# Reshaping a nanobody against a Tex-like N-terminal domain-containing protein

The target was a Tex-like N-terminal domain-containing protein from an unclassified *Paenibacillus*.

Target sequence: MERQIAAELQIPPGKVKATVALLNEGNTIPFIARYRKEMTGELDENQLRAIEERLAYLRSLEDRKREVARLIDEQGKLTEALARSIEQATKLQEVEDLYRP

Starting nanobody, numbered sequentially rather than by an antibody scheme: QVQLVESGGGLVQAGGSLRLSCAASGFTVSDYVMHWYRQAPGKEREWVAAIAPGNGDTHYADSVKGRFTISRDNAKNTVYLQMNSLKPEDTAVYYCNVREFRGVVLIANYWGQGTQVTVSA

Predicted complex (target, then binder):
């Protein structure tokens, strides 16, 4: 997850990891930008916000994938091919399209 | 080590009833989606019923809806299939099944040895 965000935003993985750790502690973007700048390697507020938004999206995507796989499996319709397609989805809409009856 | 052992199969006349059992070990049945499948001679394995983890919601194939009931006994770590109003078309080897995931990745698919159900006309 962190390596994917780093590649997409073109931010060094170490800086992304530090930012995620600070967000997990409950720190706000303005606080991190102002008072934890050294810990993120001087990321600006726009970069921090982009990391936060992408992290939230990717977490939601993984949660939905697990839920959809379980729901399909409960109906006896989860094949190995479909499970692989759910795993490989990169967007929420792709997951919803696989779930649609 | 995950093991599934089916029992309760046999020969029964059409209209009769059987109760199949699936004794599980190596995992807790209430934590996973547990399935029954069946395979008639010369046919592909067909999904029959499932019971969801936790609350135990049940789901059935259209061909058995209203006749078959899946249930579980968490204290015995056992899943059951009550089969009523049996038809010759229900003749098959019945299998218990559970799937193991790591995240969204299917890492294992466990089957029992099966139990034969034969329904005579």
């Amino acid at each position: 997850m962190e390596r994917q965000i780093a590649a997409e935003l073109q931010i060094p993985p170490g800086k992304v990891k530090a930012t995620v750790a600070l967000l997990n502690e409950g720190n706000t973007i303005p606080f991190i930008a102002r008072y934890r700048k050294e810990m993120t390697g001087e990321l600006d507020e726009n970069q921090l916000r982009a990391i936060e938004e992408r992290l939230a999206y990717l977490r939601s995507l993984e949660d939905r994938k697990r839920e959809v796989a379980r729901l399909i499996d409960e109906q006896g319709k989860l094949t190995e091919a479909l499970a692989r397609s759910i795993e490989q989805a990169t967007k929420l809409q792709e997951v919803e399209d696989l779930y649609r009856p | 080590q995950v093991q599934l052992v089916e029992s309760g199969g046999g020969l029964v006349q059409a209209g009769g009833s059987l109760r199949l059992s699936c004794a599980a070990s190596g995992f807790t049945v209430s934590d996973y989606v547990m399935h029954w499948y069946r395979q008639a001679p010369g046919k592909e394995r067909e999904w029959v019923a499932a019971i969801a983890p936790g609350n135990g919601d049940t789901h059935y194939a259209d061909s058995v809806k209203g006749r078959f009931t899946i249930s579980r006994d968490n204290a015995k770590n056992t899943v059951y299939l009550q089969m009523n109003s049996l038809k010759p078309e229900d003749t098959a080897v019945y299998y218990c099944n559970v799937r193991e995931f790591r995240g969204v990745v299917l890492i294992a698919n466990y089957w029992g040895q099966g139990t034969q159900v034969t329904v005579s006309a």

Every structure and outcome described here was computed rather than measured.

## 1. P53Y/R99A/G103N

In the starting binder, P53 in CDR2 grazed target R70 and E74. In CDR3, R99 formed a salt bridge with target D73, and G103 brushed target R66.

The predicted effect on binding was strongly negative. No reliable complex emerged to explain why, and the starting design was kept.

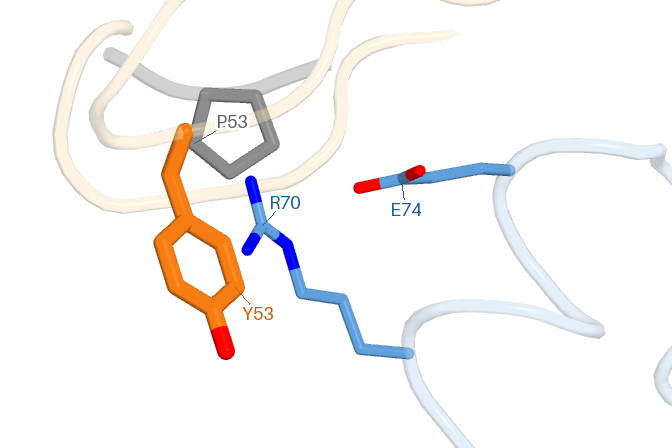
P53Y beside target R70 and E74, with the old side chain gray, the new one orange and target residues blue. Dashes in these pictures mark polar contacts in a single prediction; the text goes by what most predictions agree on, which may be fewer bonds.

## 2. R99Y/G103F/V105S

All three changes lay in CDR3, where R99 paired with target D73, G103 skimmed target R66 and V105 rested against target E87.

Here the call was that predicted binding went up, making this the best design so far. Y99 traded the salt bridge for a hydrogen bond to the target's L78 backbone and packing against L78 and T79. F103 lay against target E62 and R66, and S105 hydrogen-bonded to target E87. The added aromatic surface may have helped, though no change was isolated.

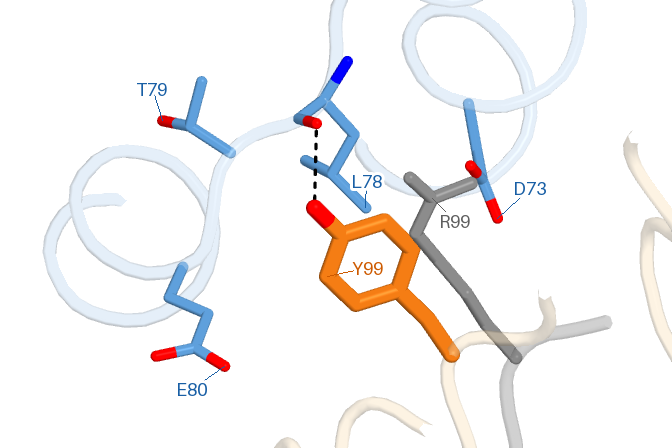
R99Y with target D73, L78, T79 and E80.

## 3. V33I/V104Y/N109T

V33 in CDR1 sat against target D73 and E74. In CDR3, V104 touched target E62 and K65, while N109 hydrogen-bonded to target E80.

In summary, the prediction was a large setback. The binder could not be placed with confidence, leaving the cause unresolved.

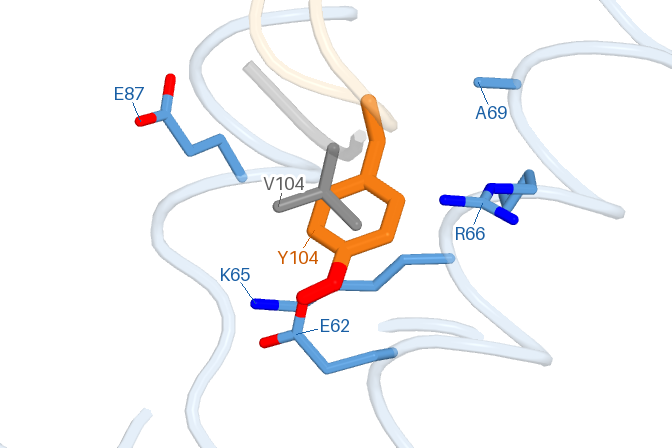
V104Y with target E62, K65, R66, A69 and E87.

## 4. F103G/V104Y/S105V

This variant restored two starting residues in CDR3 and enlarged the one between them. F103 had contacted target E62 and R66, V104 target E62 and K65, and S105 target E87.

The combination was worth a look, because it improved modelled binding and became the best design so far. Y104 spread across target E62, K65, R66 and E87, V105 again met E87, and G103 only grazed R66. A tyrosine ring can lie along the carbon stems of long charged side chains, and the neighboring glycine may have given it room.

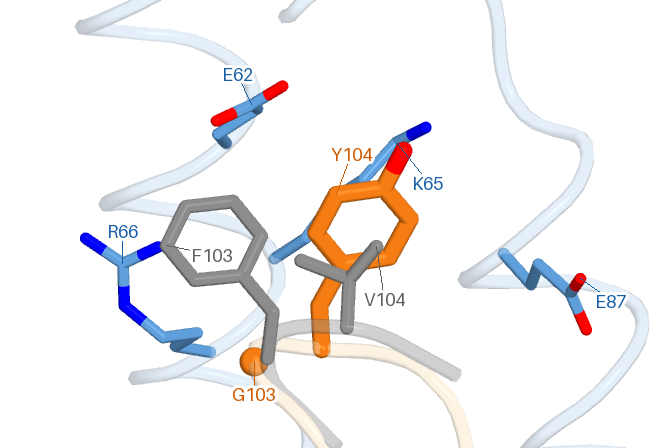
V104Y and F103G with target E62, K65, R66 and E87.

## 5. G103F/Y104W/V105I

Each change added bulk to CDR3. G103 had brushed target R66, Y104 had covered target E62, K65, R66 and E87, and V105 had touched E87.

Compared with variant 4, this produced far looser predicted binding, with no dependable binding position. Crowding was one possible reason.

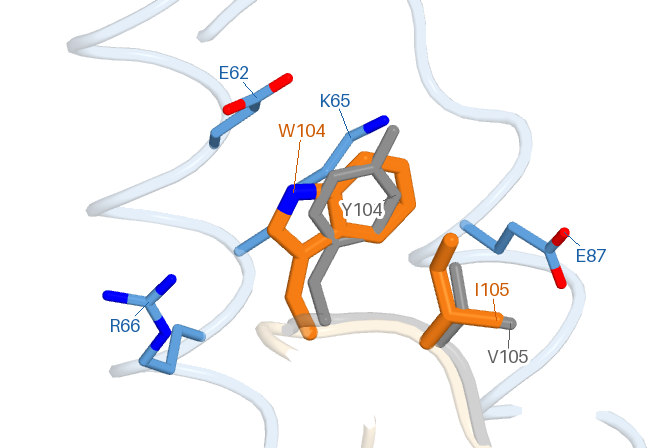
Y104W and V105I with target E62, K65, R66 and E87.

## 6. V105N

A polar amide replaced the CDR3 valine that leaned on target E87.

The variant was predicted to bind much less avidly than the best design so far, and its placement was uncertain. Valine's branched shape may have supported the loop. Polarity alone was an incomplete explanation, since serine had served here in variant 2, among different neighbors.

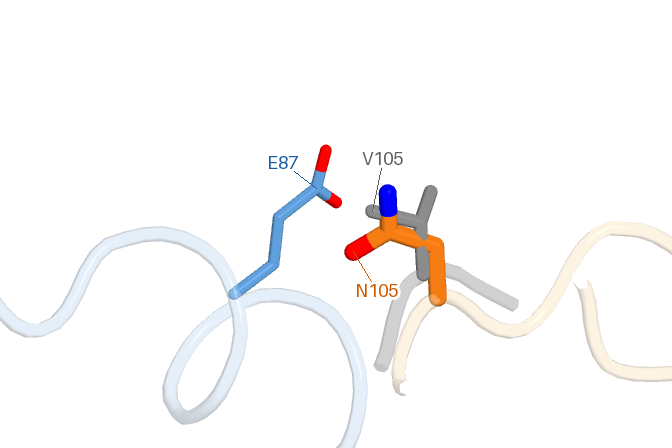
V105N with target E87.

## 7. A52R

In CDR2, the small A52 lay against target E74.

The computed effect of arginine on binding was sharply negative, and no credible complex formed. Although its charge complemented target E74, the long side chain probably did not fit.

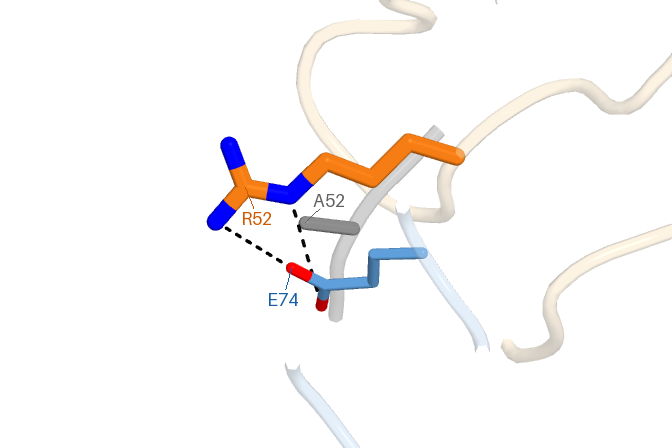
A52R with target E74.

## 8. A52S/F101L/Y104F

Binder A52 touched target E74, and F101 in CDR3 rested on target A69 and L78. Binder Y104 spanned target E62, K65, R66 and E87.

The call was that predicted binding fell steeply. Without a trustworthy structure, the loss of the F101 ring, the loss of the Y104 hydroxyl and the new serine could not be told apart as causes.

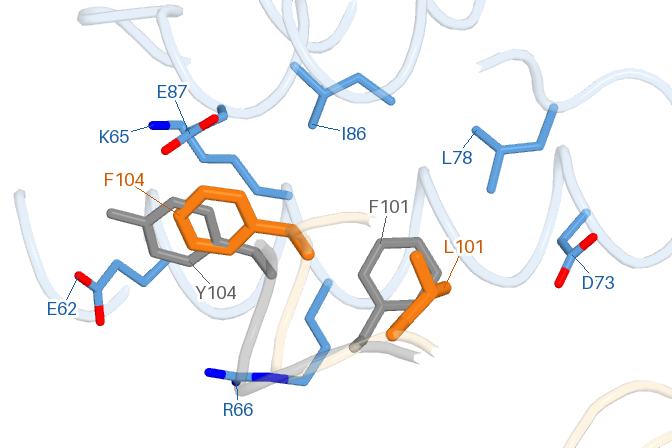
Y104F and F101L with target E62, K65, R66, D73, L78, I86 and E87.

## 9. V33D

Aspartate replaced the CDR1 valine nestled against target D73 and E74.

The prediction amounted to a major setback, with no reliable placement. An acid beside two target acids would probably be repelled, and would be costly to shield from water.

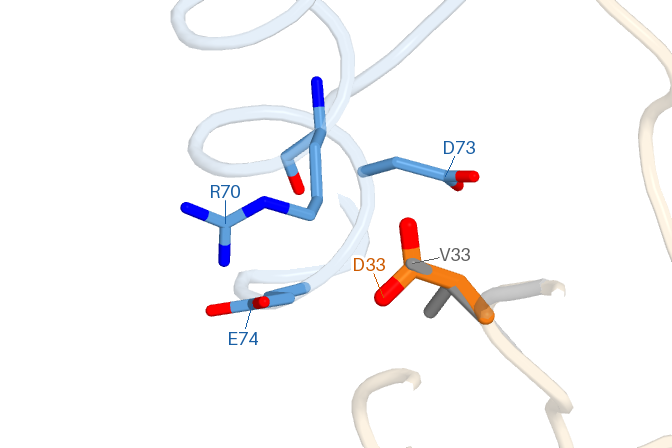
V33D, laid onto the earlier design's pose, with target R70, D73 and E74.

## 10. Y99D/F101H/G103T

In CDR3, Y99 packed against target L78 and hydrogen-bonded to its backbone. F101 touched target A69 and L78, while G103 skimmed target R66.

This variant was notable for severely impairing modelled binding. No convincing complex remained, perhaps because more polar residues suited the hydrophobic surface of target L78 poorly.

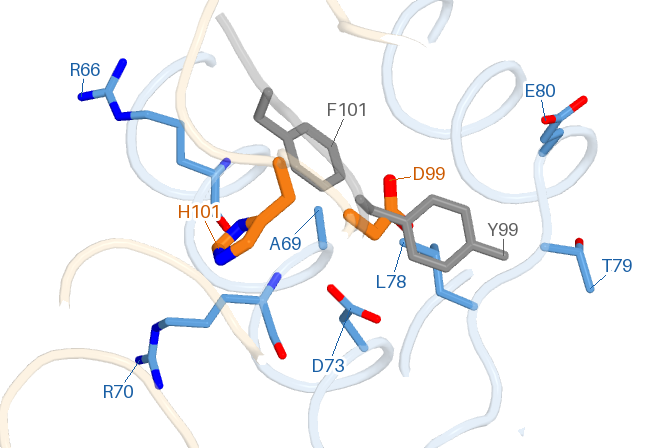
Y99D and F101H, laid onto the earlier design's pose, with target R66, A69, R70, D73, L78, T79 and E80.

## 11. Y99I/Y104W/L106A

Binder Y99 held target L78, and Y104 covered the patch around target K65. L106, also in CDR3, lay against target E80 and A83.

Relative to variant 4, these changes gave much looser predicted binding and no secure placement. Both variants containing W104 fared badly, but each carried other changes, so tryptophan was only a suspect.

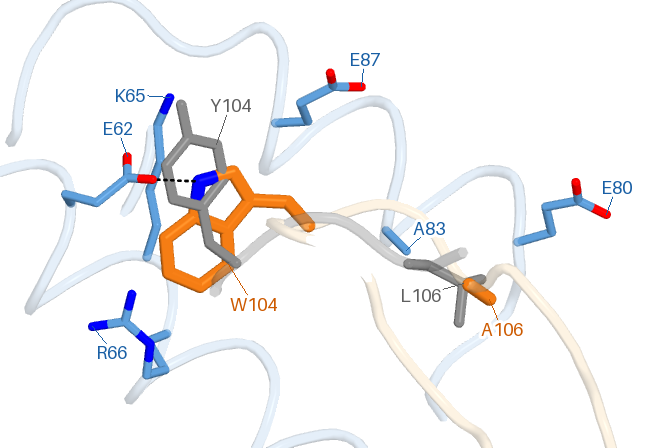
Y104W and L106A with target E62, K65, R66, E80, A83 and E87.

## 12. A52S/Y99F/Y104N

Binder A52 had touched target E74, Y99 had hydrogen-bonded to the target's L78 backbone, and Y104 had reached target E62, K65, R66 and E87.

The variant was expected to bind about as well as variant 4, which was retained. S52 hydrogen-bonded to target E74, while binder H59 lost its bond to that residue. F99 lay along target L78, T79 and E80, and N104 packed only against target K65. Gains may have offset losses; in this combination, neither tyrosine was indispensable.

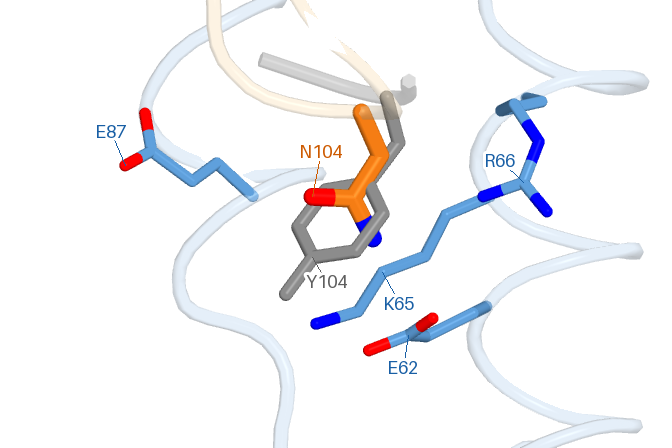
Y104N with target E62, K65, R66 and E87.

## 13. H59Y/Y99Q/Y104E

H59 in CDR2 hydrogen-bonded to target E74 and Q75. Binder Y99 engaged target L78, and Y104 covered a patch including target E62 and E87.

The predicted effect on binding was heavily negative, and the complex was poorly defined. Repulsion between E104 and the target's acids may have contributed.

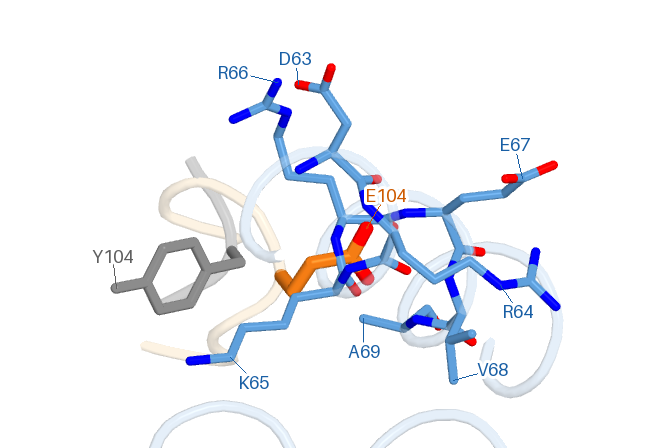
Y104E, laid onto the earlier design's pose, with target D63 through A69.

## 14. Y99Q

This change alone removed the CDR3 tyrosine that both packed against target L78 and hydrogen-bonded to its backbone.

The call was that modelled binding went down. Q99 kept the backbone bond and added one to target D73, but lost the packing. This suggested that covering target L78 mattered more than an extra polar contact.

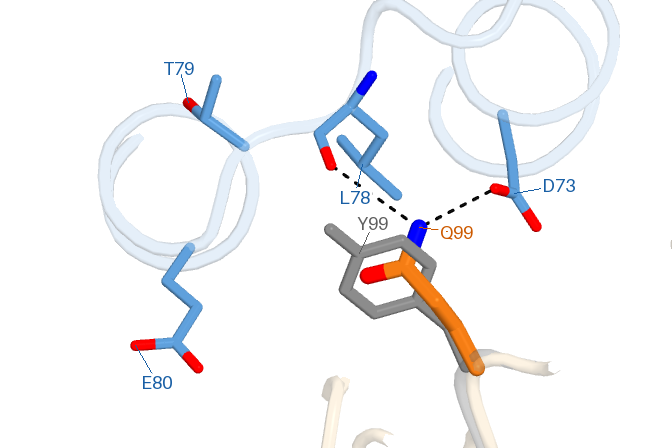
Y99Q with target D73, L78, T79 and E80.

## 15. A50M/Y99K/L106V

A50 in CDR2 touched target E74. In CDR3, Y99 held target L78, and L106 met target E80 and A83.

Overall, this was a large computed setback. M50 still touched target E74, and K99 contacted target L78 while forming a salt bridge with D73. However, V106 scarcely reached the target, and binder V33, A52 and P53 each lost packing. The bulkier methionine may have displaced its neighbors, although it was not tested alone.

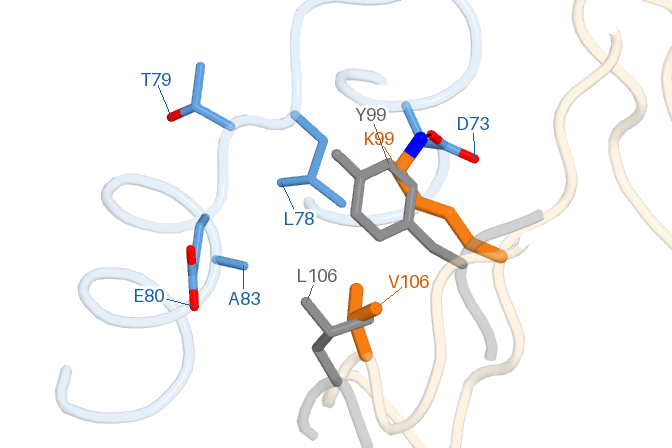
Y99K and L106V with target D73, L78, T79, E80 and A83.

## 16. Y99R/Y104G/V105T

Binder Y99 lay on target L78, Y104 spanned target E62, K65, R66 and E87, and V105 leaned on E87.

The variant merited attention because it greatly weakened predicted binding. R99 recovered the salt bridge with target D73, but G104 and T105 made only glancing contacts around target E80 and R84, and binder L106 left target A83. The loop appeared to have slipped, possibly helped by glycine's flexibility.

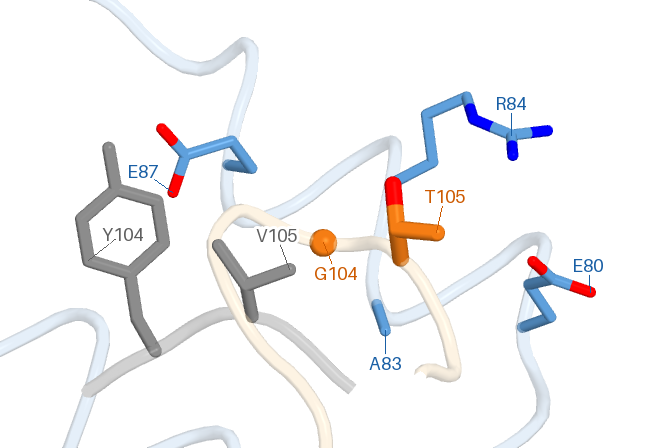
Y104G and V105T, with the old binder laid onto the new pose, beside target E80, A83, R84 and E87.

## 17. N109T

Near the end of CDR3, N109 made only faint contact with target E80.

Compared with variant 4, threonine produced tighter predicted binding, and this became the best design so far. T109 hydrogen-bonded to target E80, although binder A50 lost its packing and H59 its hydrogen bond with target E74. The compact, branched side chain probably presented its hydroxyl well. The same change had appeared in variant 3, showing how a combination can hide a useful part.

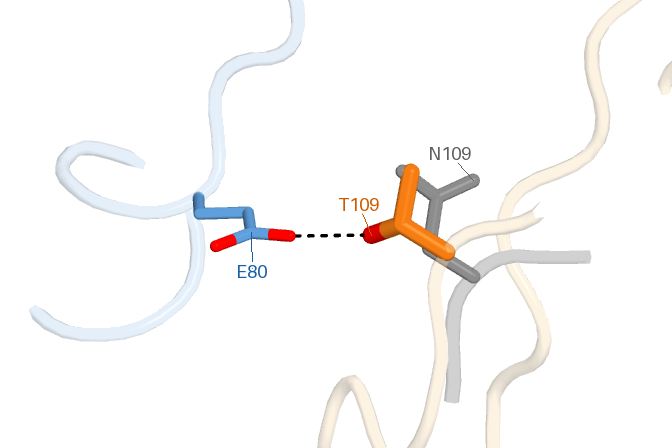
N109T with target E80.

## 18. V33I/Y99R/Y104V

Binder V33 touched target D73 and E74. The other two changes restored starting residues in place of Y99, on target L78, and Y104, on the patch around target K65.

This variant was predicted to bind less avidly than variant 17. I33 additionally reached target R70, and R99 bonded to target D73 and the L78 backbone without packing there. V104 missed target R66, and T109 lost its bond to target E80. Reduced aromatic packing was a plausible cause, though V33I could also have contributed.

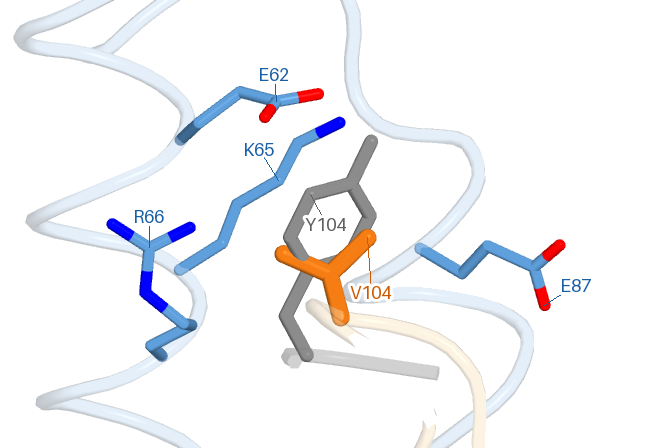
Y104V with target E62, K65, R66 and E87.

## What this target wants from a binder

Variant 17 was the best overall, carrying R99Y/V104Y/N109T relative to the start. It had a confidently modelled interface and far better predicted binding than the starting nanobody.

Final sequence: QVQLVESGGGLVQAGGSLRLSCAASGFTVSDYVMHWYRQAPGKEREWVAAIAPGNGDTHYADSVKGRFTISRDNAKNTVYLQMNSLKPEDTAVYYCNVYEFRGYVLIATYWGQGTQVTVSA

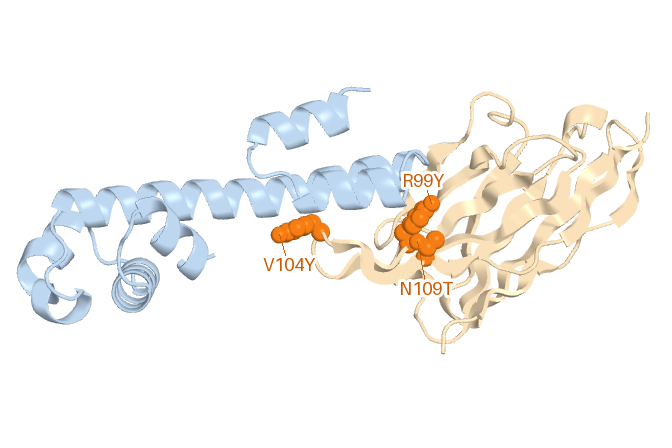
The final complex, with the target pale blue, the binder pale orange and the side chains of R99Y/V104Y/N109T as orange spheres.

The predictions favored a CDR3 that packed broadly against this highly charged target. That meant an aromatic ring at binder position 99 on target L78, supported by F101 on target A69 and L78, and a threonine at 109 bonding to target E80. Y104 covered target E62, K65, R66 and E87 when flanked by G103 and V105, although asparagine was tolerated at 104 in one combination. L106 supplied nonpolar contact with target E80 and A83.

Elsewhere, the favored design kept small, uncharged V33 and A52 at the target's D73–E74 patch. Binder H35 hydrogen-bonded to target D73, H59 touched target E74, and framework W47 lay on target Q75 and G76, though none of these three was tested alone.

The predictions argued against aspartate at binder position 33, arginine at 52, glutamine at 99 and asparagine at 105, and against enlarging 103 through 105 together. No variant that gave up the ring at 99 for a salt bridge with target D73 came out ahead.